The target is a cell wall hydrolase from Rhodospirillales, or possibly one domain of it.

Target sequence: MRCLALNVYFEARGEPLKGRYAVAAVTLNRVASPDFPNTICQVVLQGVEYGRDRCQFSWVCDGRSDHPSDVKAWRSARNVALNTLFRKPPDPTKGALCFHATRVRPAWSRVMVRVVRIGRHIYYRQPTTVAQDNHAPPS

Starting nanobody, numbered sequentially along its chain: EVQLVESGGGQVETGGSLRLSCQASGSTPGIYLMAWFRQRPGKEREFVATISSKSGRTTYGSSVKGRFTISRDNAKSTVYLQMNSLKPEDTAVYYCYAWLFKPDSWGQGTQVTVSS

The predicted pose of the binder on its target:
């Protein structure tokens, strides 16, 4: 739970409430994906073992304090994390695994499916295999 | 920190086949997926195919689905693009791409030319 709240705090404390829930949802969607680690803390800390510039969430490895000093933002992040884990609200990103700030255009966004913009973030999911099933059935 | 070297490009007649290779070197642990993009003359670089590093899940652009197959050999840190039933509109520079979330990497590109 603390790892999820920290990720919401550092990734989305300046975002609208829906955007904070979106970051929480992406974190859990990664936990459920076979292409990511299967615990919340492993997902949040992914890349730290490879060095400073390899962390999935830059706040983890930016050399700055990971202490959430903004009390109001931290309380909001903890409430979002608790509600996401225990009340299981609808996923505002509909299964997104990734997001980027609206001011950038990373190359990976072209290999993913855009789902929604919330606040200053654009959220993406993996392409489905439905078109593969339609095109090339087994045997 | 991750370097990508493409090979296998060349000239082929319509209906022919080519196999592209992309070898990753350097600090390759942490690559989330590898992909092929292409840039056709006068067009923007476009997505061709992806393969995820852990599950091996593949996805394809609509114009190449059914004709192209992406595959991998993790022991060699290599990704392949098997291109069958080639058409003149497949003529492009093909780029290998590795997504590490931060930073990502591109290869130098390899030319594929499909003659009528």
């Amino acid at each position: 739970m603390r790892c999820l709240a920290l990720n919401v705090y550092f990734e989305a404390r300046g975002e609208p409430l829906k955007g904070r829930y979106a970051v929480a949802a992406v974190t859990l969607n990664r936990v459920a994906s076979p292409d990511f680690p299967n615990t919340i803390c492993q997902v949040v800390l992914q890349g730290v073992e490879y060095g400073r510039d390899r962390c999935q969430f830059s706040w983890v490895c930016d050399g700055r304090s990971d202490h959430p000093s903004d009390v109001k933002a931290w309380r909001s992040a903890r409430n979002v994390a608790l509600n996401t884990l225990f009340r299981k609200p609808p996923d505002p990103t509909k299964g997104a695994l990734c997001f980027h700030a609206t001011r950038v255009r990373p190359a990976w966004s072209r290999v993913m499916v855009r789902v929604v913009r919330i606040g200053r973030h654009i959220y993406y999911r993996q392409p489905t295999t439905v078109a593969q099933d339609n095109h090339a059935p087994p045997s | 920190e991750v370097q990508l070297v493409e090979s296998g490009g060349g000239q082929v007649e319509t209906g022919g086949s080519l196999r592209l290779s992309c070898q990753a070197s350097g600090s390759t642990p942490g690559i989330y997926l590898m992909a092929w993009f292409r840039q056709r003359p006068g067009k923007e670089r476009e997505f061709v195919a992806t393969i995820s590093s852990k599950s091996g899940r593949t996805t394809y652009g609509s114009s190449v689905k059914g004709r192209f197959t992406i595959s991998r050999d993790n022991a060699k840190s290599t990704v392949y693009l098997q291109m069958n039933s080639l058409k003149p509109e497949d003529t492009a520079v093909y780029y290998c791409y590795a997504w590490l979330f931060k930073p990502d990497s591109w290869g130098q590109g390899t030319q594929v030319t499909v003659s009528s």

Every structure and binding effect described here comes from computer prediction, not measurement.

What happens to the starting design, our first incumbent, with Y97F and L100N? In CDR3, Tyr97 rests on target Ala107 and hydrogen-bonds to the Trp108 backbone, while Leu100 grazes target Arg54 and Gln56.

Result: The pair is predicted to be neutral, so the incumbent stays. Phe97 loses the hydrogen bond but lies against both Ala107 and Trp108, and Asn100 bonds to Arg54. These changes may offset each other.

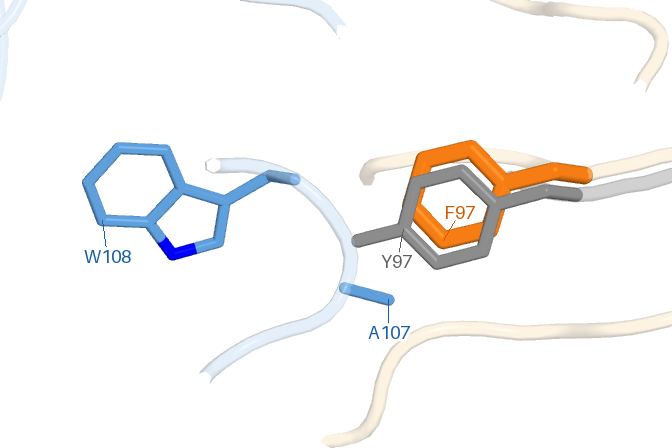
Y97F beside target Ala107 and Trp108, with the old side chain gray, the new one orange and target residues blue. Here and below, any dashes link polar atoms that lie close in one sampled model; the description keeps to bonds found in a majority of the models.

What about Y32F with L100V? Tyr32, in CDR1, leans on target Phe36 and hydrogen-bonds to Gln126, and Leu100 is peripheral.

Result: There is no predicted gain or loss, though the pose shifts. Phe32 contacts target Asp35 and Phe36 without the bond, and Val100 skims Arg54. The tyrosine hydroxyl appears dispensable.

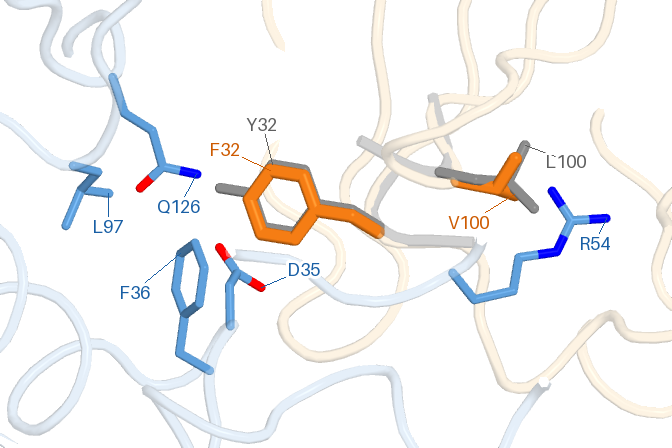
Y32F and L100V with target Asp35, Phe36, Arg54 and Gln126.

Suppose L100V is paired with T58K instead? Thr58, in CDR2, has no lasting contact with the target.

Result: The predicted effect is neutral. Neither new residue engages the target steadily, which probably explains it, although binder Lys54 gains a bond to the target's Phe36 backbone.

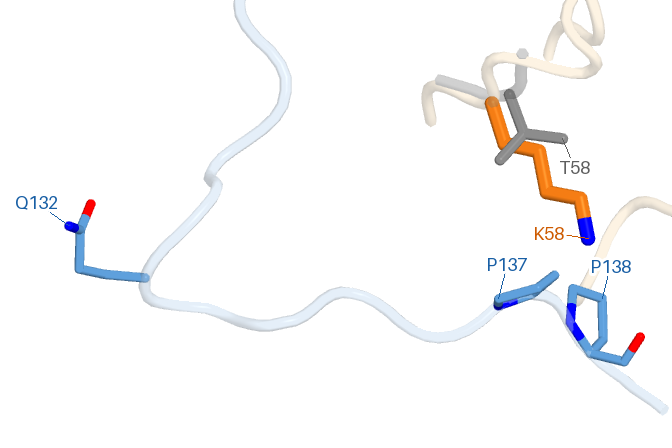
T58K with target Gln132, Pro137 and Pro138.

How do R57N and L100G fare? Arg57, in CDR2, hydrogen-bonds to target Gln126, while Leu100 offers only glancing contact.

Result: They are predicted to be neutral. In a shifted pose, Asn57 meets target Thr129 and the Gly100 backbone bonds to Gln56, which binder Phe101 leaves. Neither original side chain seems essential.

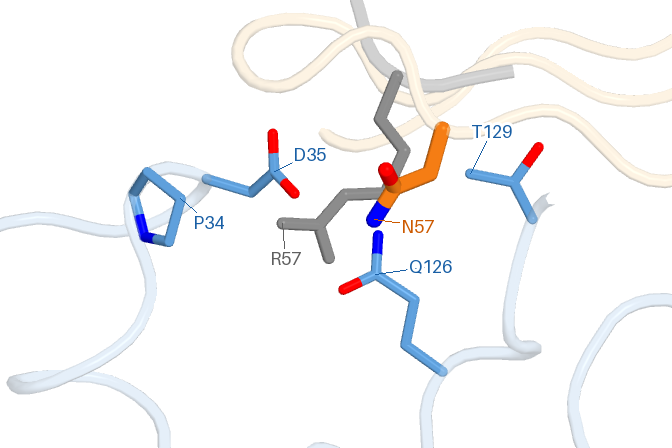
R57N with target Gln126 and Thr129.

What follows from P29F and Y32G in CDR1? Pro29 sits against target Tyr50 and bonds to Arg54 through its backbone, and Tyr32 reaches target Phe36 and Gln126.

Result: The prediction is neutral. Phe29 only brushes Tyr50, and Gly32 loses steady contact. The pose shifts, and new backbone bonds from binder Lys54 and Leu100 to target Asp35 and Gln56 may compensate.

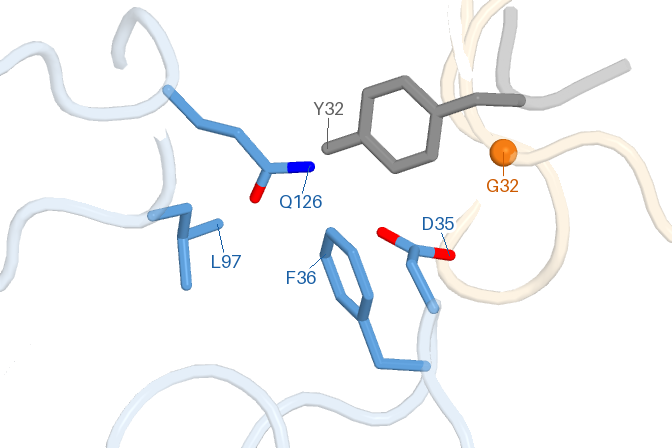
Y32G with target Asp35, Phe36 and Gln126.

And S27P with P29L? Both original CDR1 residues make backbone hydrogen bonds to target Arg54, and Pro29 also touches Tyr50.

Result: This trial is predicted to be neutral too. Leu29 preserves both interactions, while Pro27, which has no backbone NH, loses its bond. That bond apparently matters little.

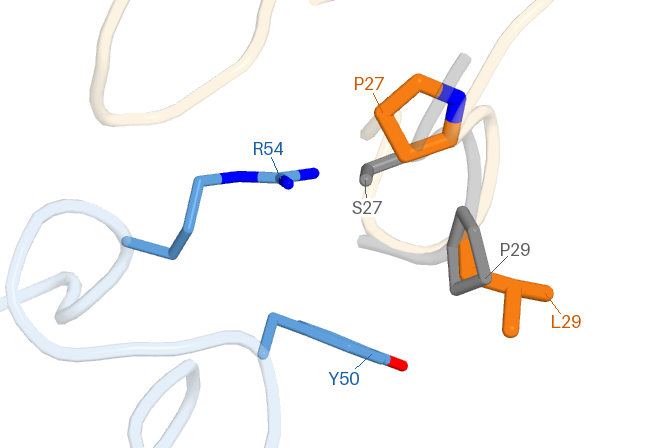
P29L and S27P with target Tyr50 and Arg54.

What do P29K and F101W do? Pro29 adjoins target Tyr50 and Arg54, and Phe101, in CDR3, nestles against target Phe36 and Gln56.

Result: Predicted binding is essentially unchanged. Lys29 hardly reaches Tyr50, while the larger Trp101 keeps its partners and adds target Cys98. A loss at one site could be masking a gain at the other.

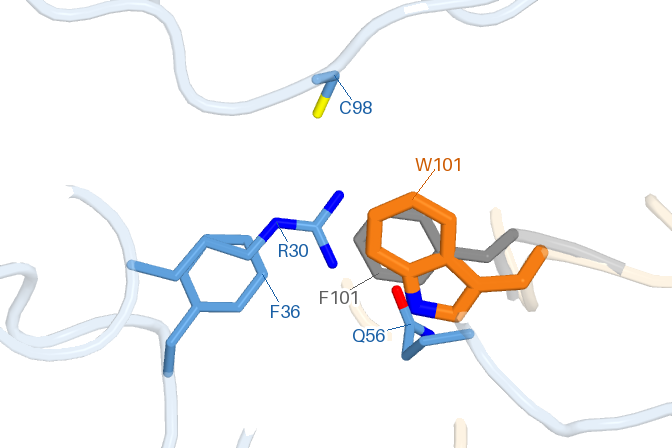
F101W with target Phe36, Gln56 and Cys98.

How does the binder respond to Y32R and W99Q? Tyr32 contacts target Phe36 and Gln126, and Trp99, in CDR3, lies among target Cys98, Trp108 and Met112.

Result: A large loss is predicted, and the incumbent stands. No reliable pose emerges, so new contacts cannot be read. Since position 32 tolerated glycine, stripping the aromatic ring from a hydrophobic patch at 99 is the likelier cause, though Arg32 may contribute.

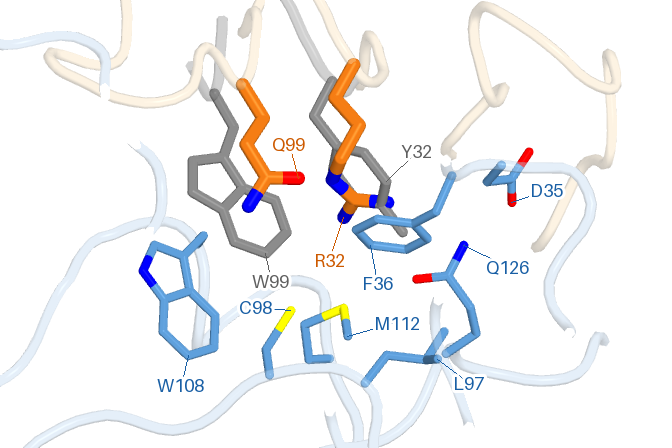
Y32R and W99Q with target Phe36, Cys98, Trp108 and Met112.

What of P29Y with S55T? Pro29 meets target Tyr50 and Arg54. Ser55, in CDR2, touches target Pro34 and hydrogen-bonds to Asp35 through backbone and side chain.

Result: The mutations are predicted to be neutral. Tyr29 keeps the proline's contacts and Thr55 keeps the serine's, presumably because threonine still offers the carboxylate a hydroxyl.

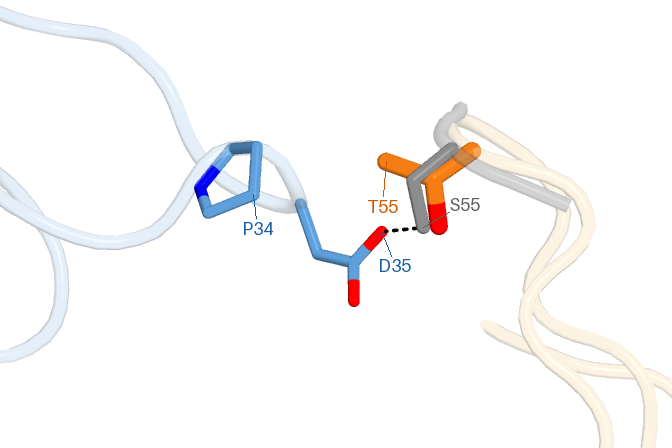
S55T with target Pro34 and Asp35.

Where do Y97I and F101Q lead? Tyr97 engages target Ala107 and Trp108, and Phe101 covers target Phe36 and Gln56.

Result: They are predicted to be deleterious and are dropped. The pose moves, Ile97 scarcely reaches Ala107, and Gln101 bonds to target Arg30 and the target's Phe99 backbone. Those polar contacts probably fail to replace the lost nonpolar ones.

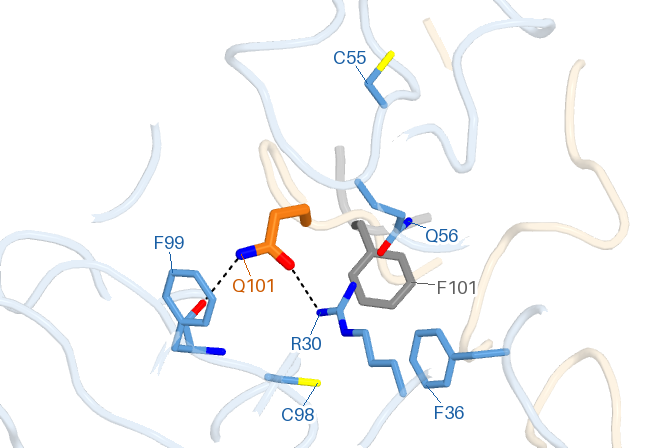
F101Q with target Arg30, Phe36, Gln56 and Phe99.

What if the mutations are S55G and L100T? Ser55 holds target Pro34 and Asp35, while Leu100 lightly touches Arg54 and Gln56.

Result: This is a predicted loss, so the incumbent remains. Neither new residue keeps steady contact. As position 100 has accepted varied replacements, losing the grip on Asp35 is the more plausible cause.

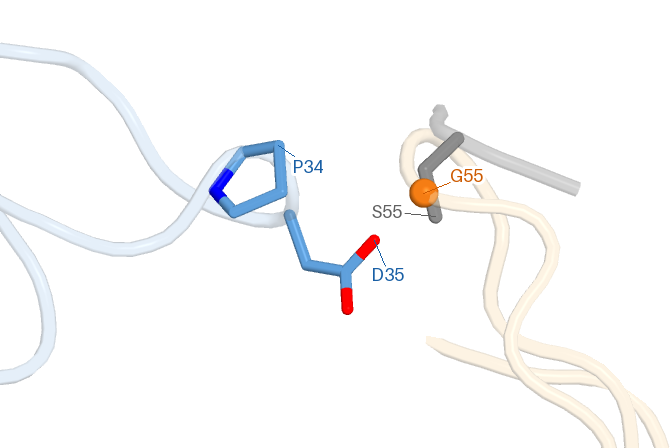
S55G with target Pro34 and Asp35.

How about P29G and W99F? Pro29 contacts target Tyr50 and Arg54, and Trp99 spans target Cys98, Trp108 and Met112.

Result: The pair is predicted to be beneficial and becomes the incumbent. Gly29 keeps the backbone bond, and Phe99 retains Cys98 and Trp108. Binder Leu33 now meets target Val111, and binder Ser52 bonds to Gln126. A smaller ring may let the surfaces settle together, but neither mutation is tested alone.

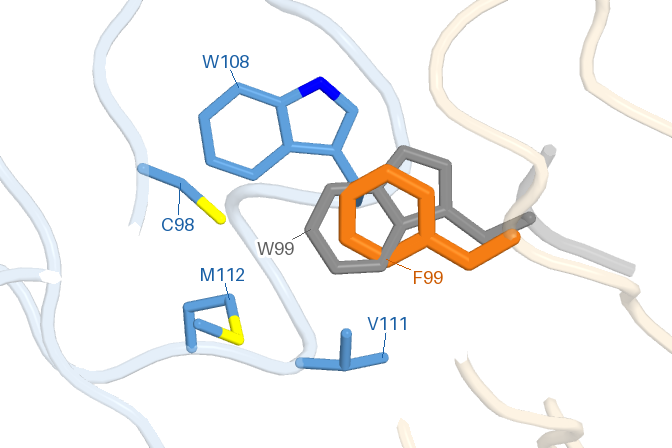
W99F with target Cys98, Trp108, Val111 and Met112.

What do K54D and F101Y bring? The binder's Lys54, in CDR2, lies against target Asp35, and Phe101 against target Phe36 and Gln56.

Result: A loss is predicted, and both are set aside. Tyr101 keeps those partners and touches target Cys98, but Asp54 puts a negative charge beside Asp35, and binder Ser52 loses its bond to Gln126. Charge repulsion is a likely contributor.

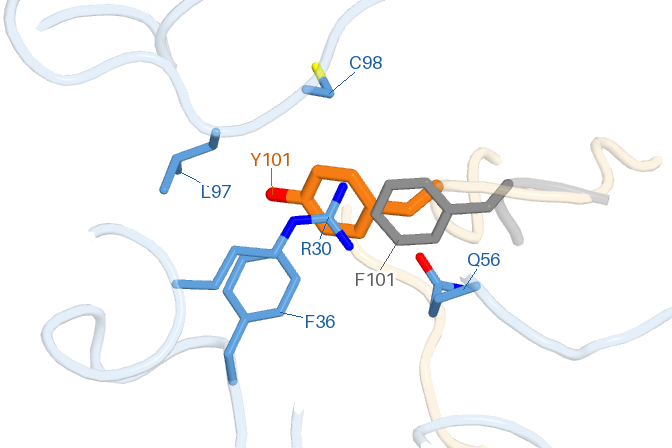
F101Y with target Phe36, Gln56 and Cys98.

What becomes of CDR2 with S52T and R57T? Both original residues hydrogen-bond to target Gln126, and Arg57 also bonds to the Pro127 backbone.

Result: A predicted gain makes this the incumbent. Thr52 bonds to target Asp35 and fits against it and Gln126, while Thr57 merely skirts the stretch from Gln126 to Thr129. A snugger fit at Asp35 may outweigh the arginine's lost bonds, though the credit cannot be divided.

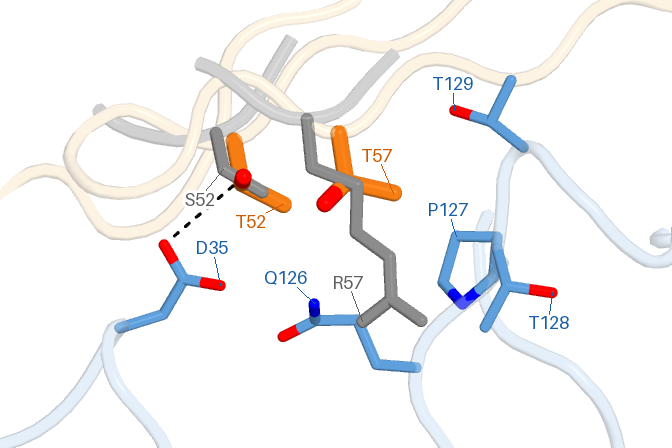
R57T and S52T with target Asp35, Gln126 and Pro127.

What should we expect from S27Y and S55I? The Ser27 backbone bonds to target Arg54, and Ser55 touches target Pro34 while bonding to Asp35.

Result: The combination is predicted to be deleterious and is discarded. Tyr27 rests on target Tyr50 and Ile55 on Pro34, but the original bonds vanish, and binder Thr52 lets go of Asp35. Alongside the glycine and threonine trials, this suggests that position 55 needs a hydroxyl.

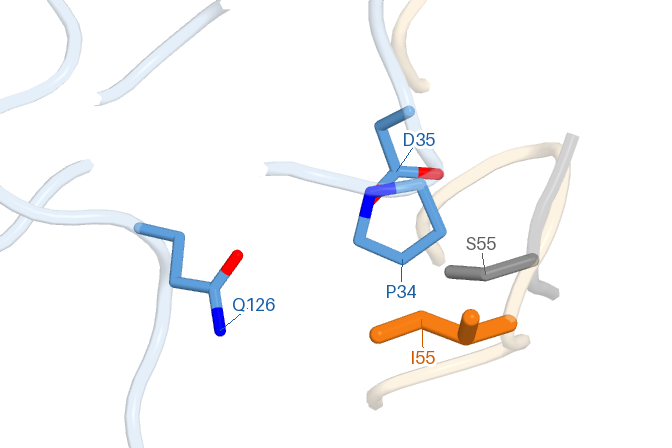
S55I with target Pro34 and Asp35.

How do L33F and K102R play out? Leu33, in CDR1, contacts target Val111. Lys102, in CDR3, only grazes target Asp53, Arg54, Cys55 and Ser58.

Result: They are predicted to be beneficial, and both carry forward. Phe33 spreads across target Trp108, Val111 and Met112, while Arg102 lies against Ser58 and makes a backbone bond to Arg54. Binder Phe99 and Phe101 lose target Cys98, but fuller contact at either mutated site may more than repay that.

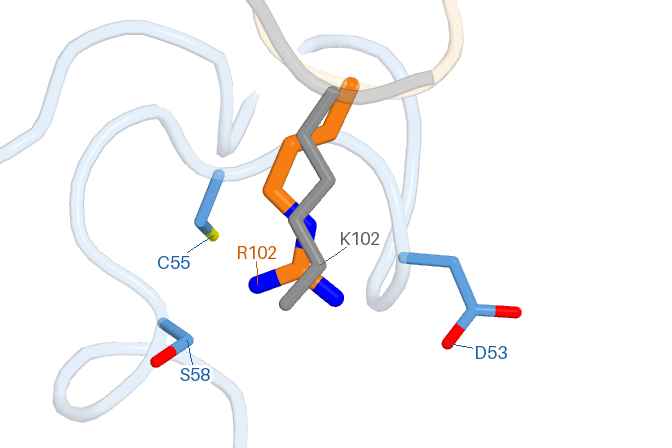
K102R with target Asp53, Cys55 and Ser58.

What happens in CDR3 with F101L and P103S? Phe101 sits on target Phe36 and Gln56, and Pro103 on target Arg54.

Result: The incumbent gives way to a predicted gain. Leu101 keeps both partners, Ser103 has no stable contact, and binder Arg102 now reaches Gln56. The contacts explain little here, though removing proline may let the loop adjust.

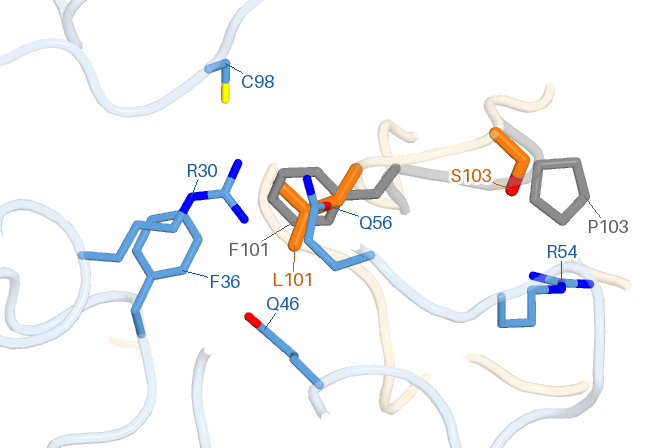
F101L and P103S with target Phe36, Arg54 and Gln56.

And if F33Y and F99Y each add a hydroxyl? Phe33 covers target Trp108, Val111 and Met112, and binder Phe99 adjoins Trp108.

Result: The predicted loss is large, and the incumbent is kept. Both tyrosines hydrogen-bond to Trp108, but Tyr33 retains close packing only with Val111, and binder Tyr32 loses target Met112. Burying polar groups in this hydrophobic patch probably costs more than the bonds return.

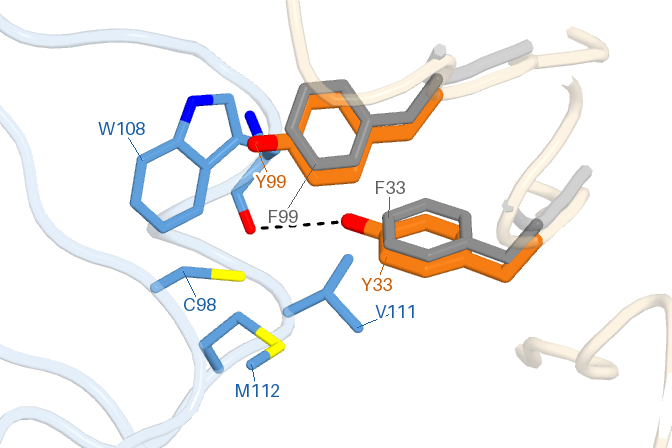
F33Y and F99Y with target Trp108, Val111 and Met112.

The best design carries P29G, L33F, S52T, R57T, W99F, F101L, K102R and P103S. It shows a large predicted gain over the start, with a confidently modelled interface.

Final sequence: EVQLVESGGGQVETGGSLRLSCQASGSTGGIYFMAWFRQRPGKEREFVATITSKSGTTTYGSSVKGRFTISRDNAKSTVYLQMNSLKPEDTAVYYCYAFLLRSDSWGQGTQVTVSS

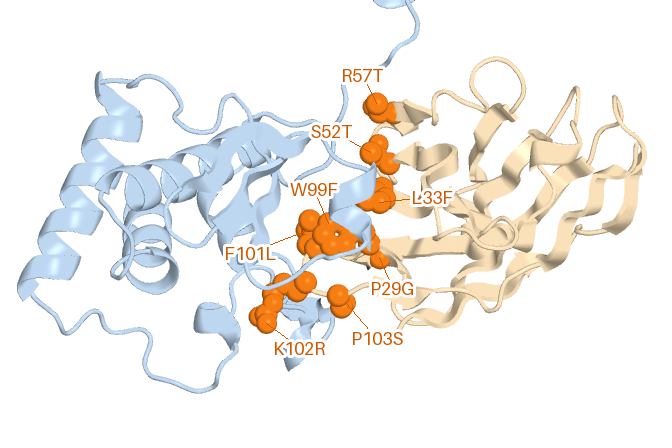
The final complex, with the target pale blue, the binder pale orange and side chains that differ from the start as orange spheres.

So what does this target want? The predictions favor nonpolar cover over its Ala107, Trp108, Val111 and Met112. The binder supplies phenylalanines at 33 and 99 and an aromatic ring at 97, supported by framework Phe37, Phe47, Thr50 and Trp106. At target Asp35, they favor small hydroxyl side chains: threonine at binder position 52, and serine or threonine at 55. Leucine or an aromatic residue at 101 suits target Phe36 and Gln56, and arginine at 102 suits the stretch from Cys55 to Ser58. Binder positions 29 and 100 appear permissive.

Because the mutations came in pairs, each preference is an inference. The predictions argue against an acidic residue at binder position 54, losing the hydroxyl at 55, glutamine at 99 or 101, and paired tyrosines at 33 and 99, even when such changes bring new hydrogen bonds.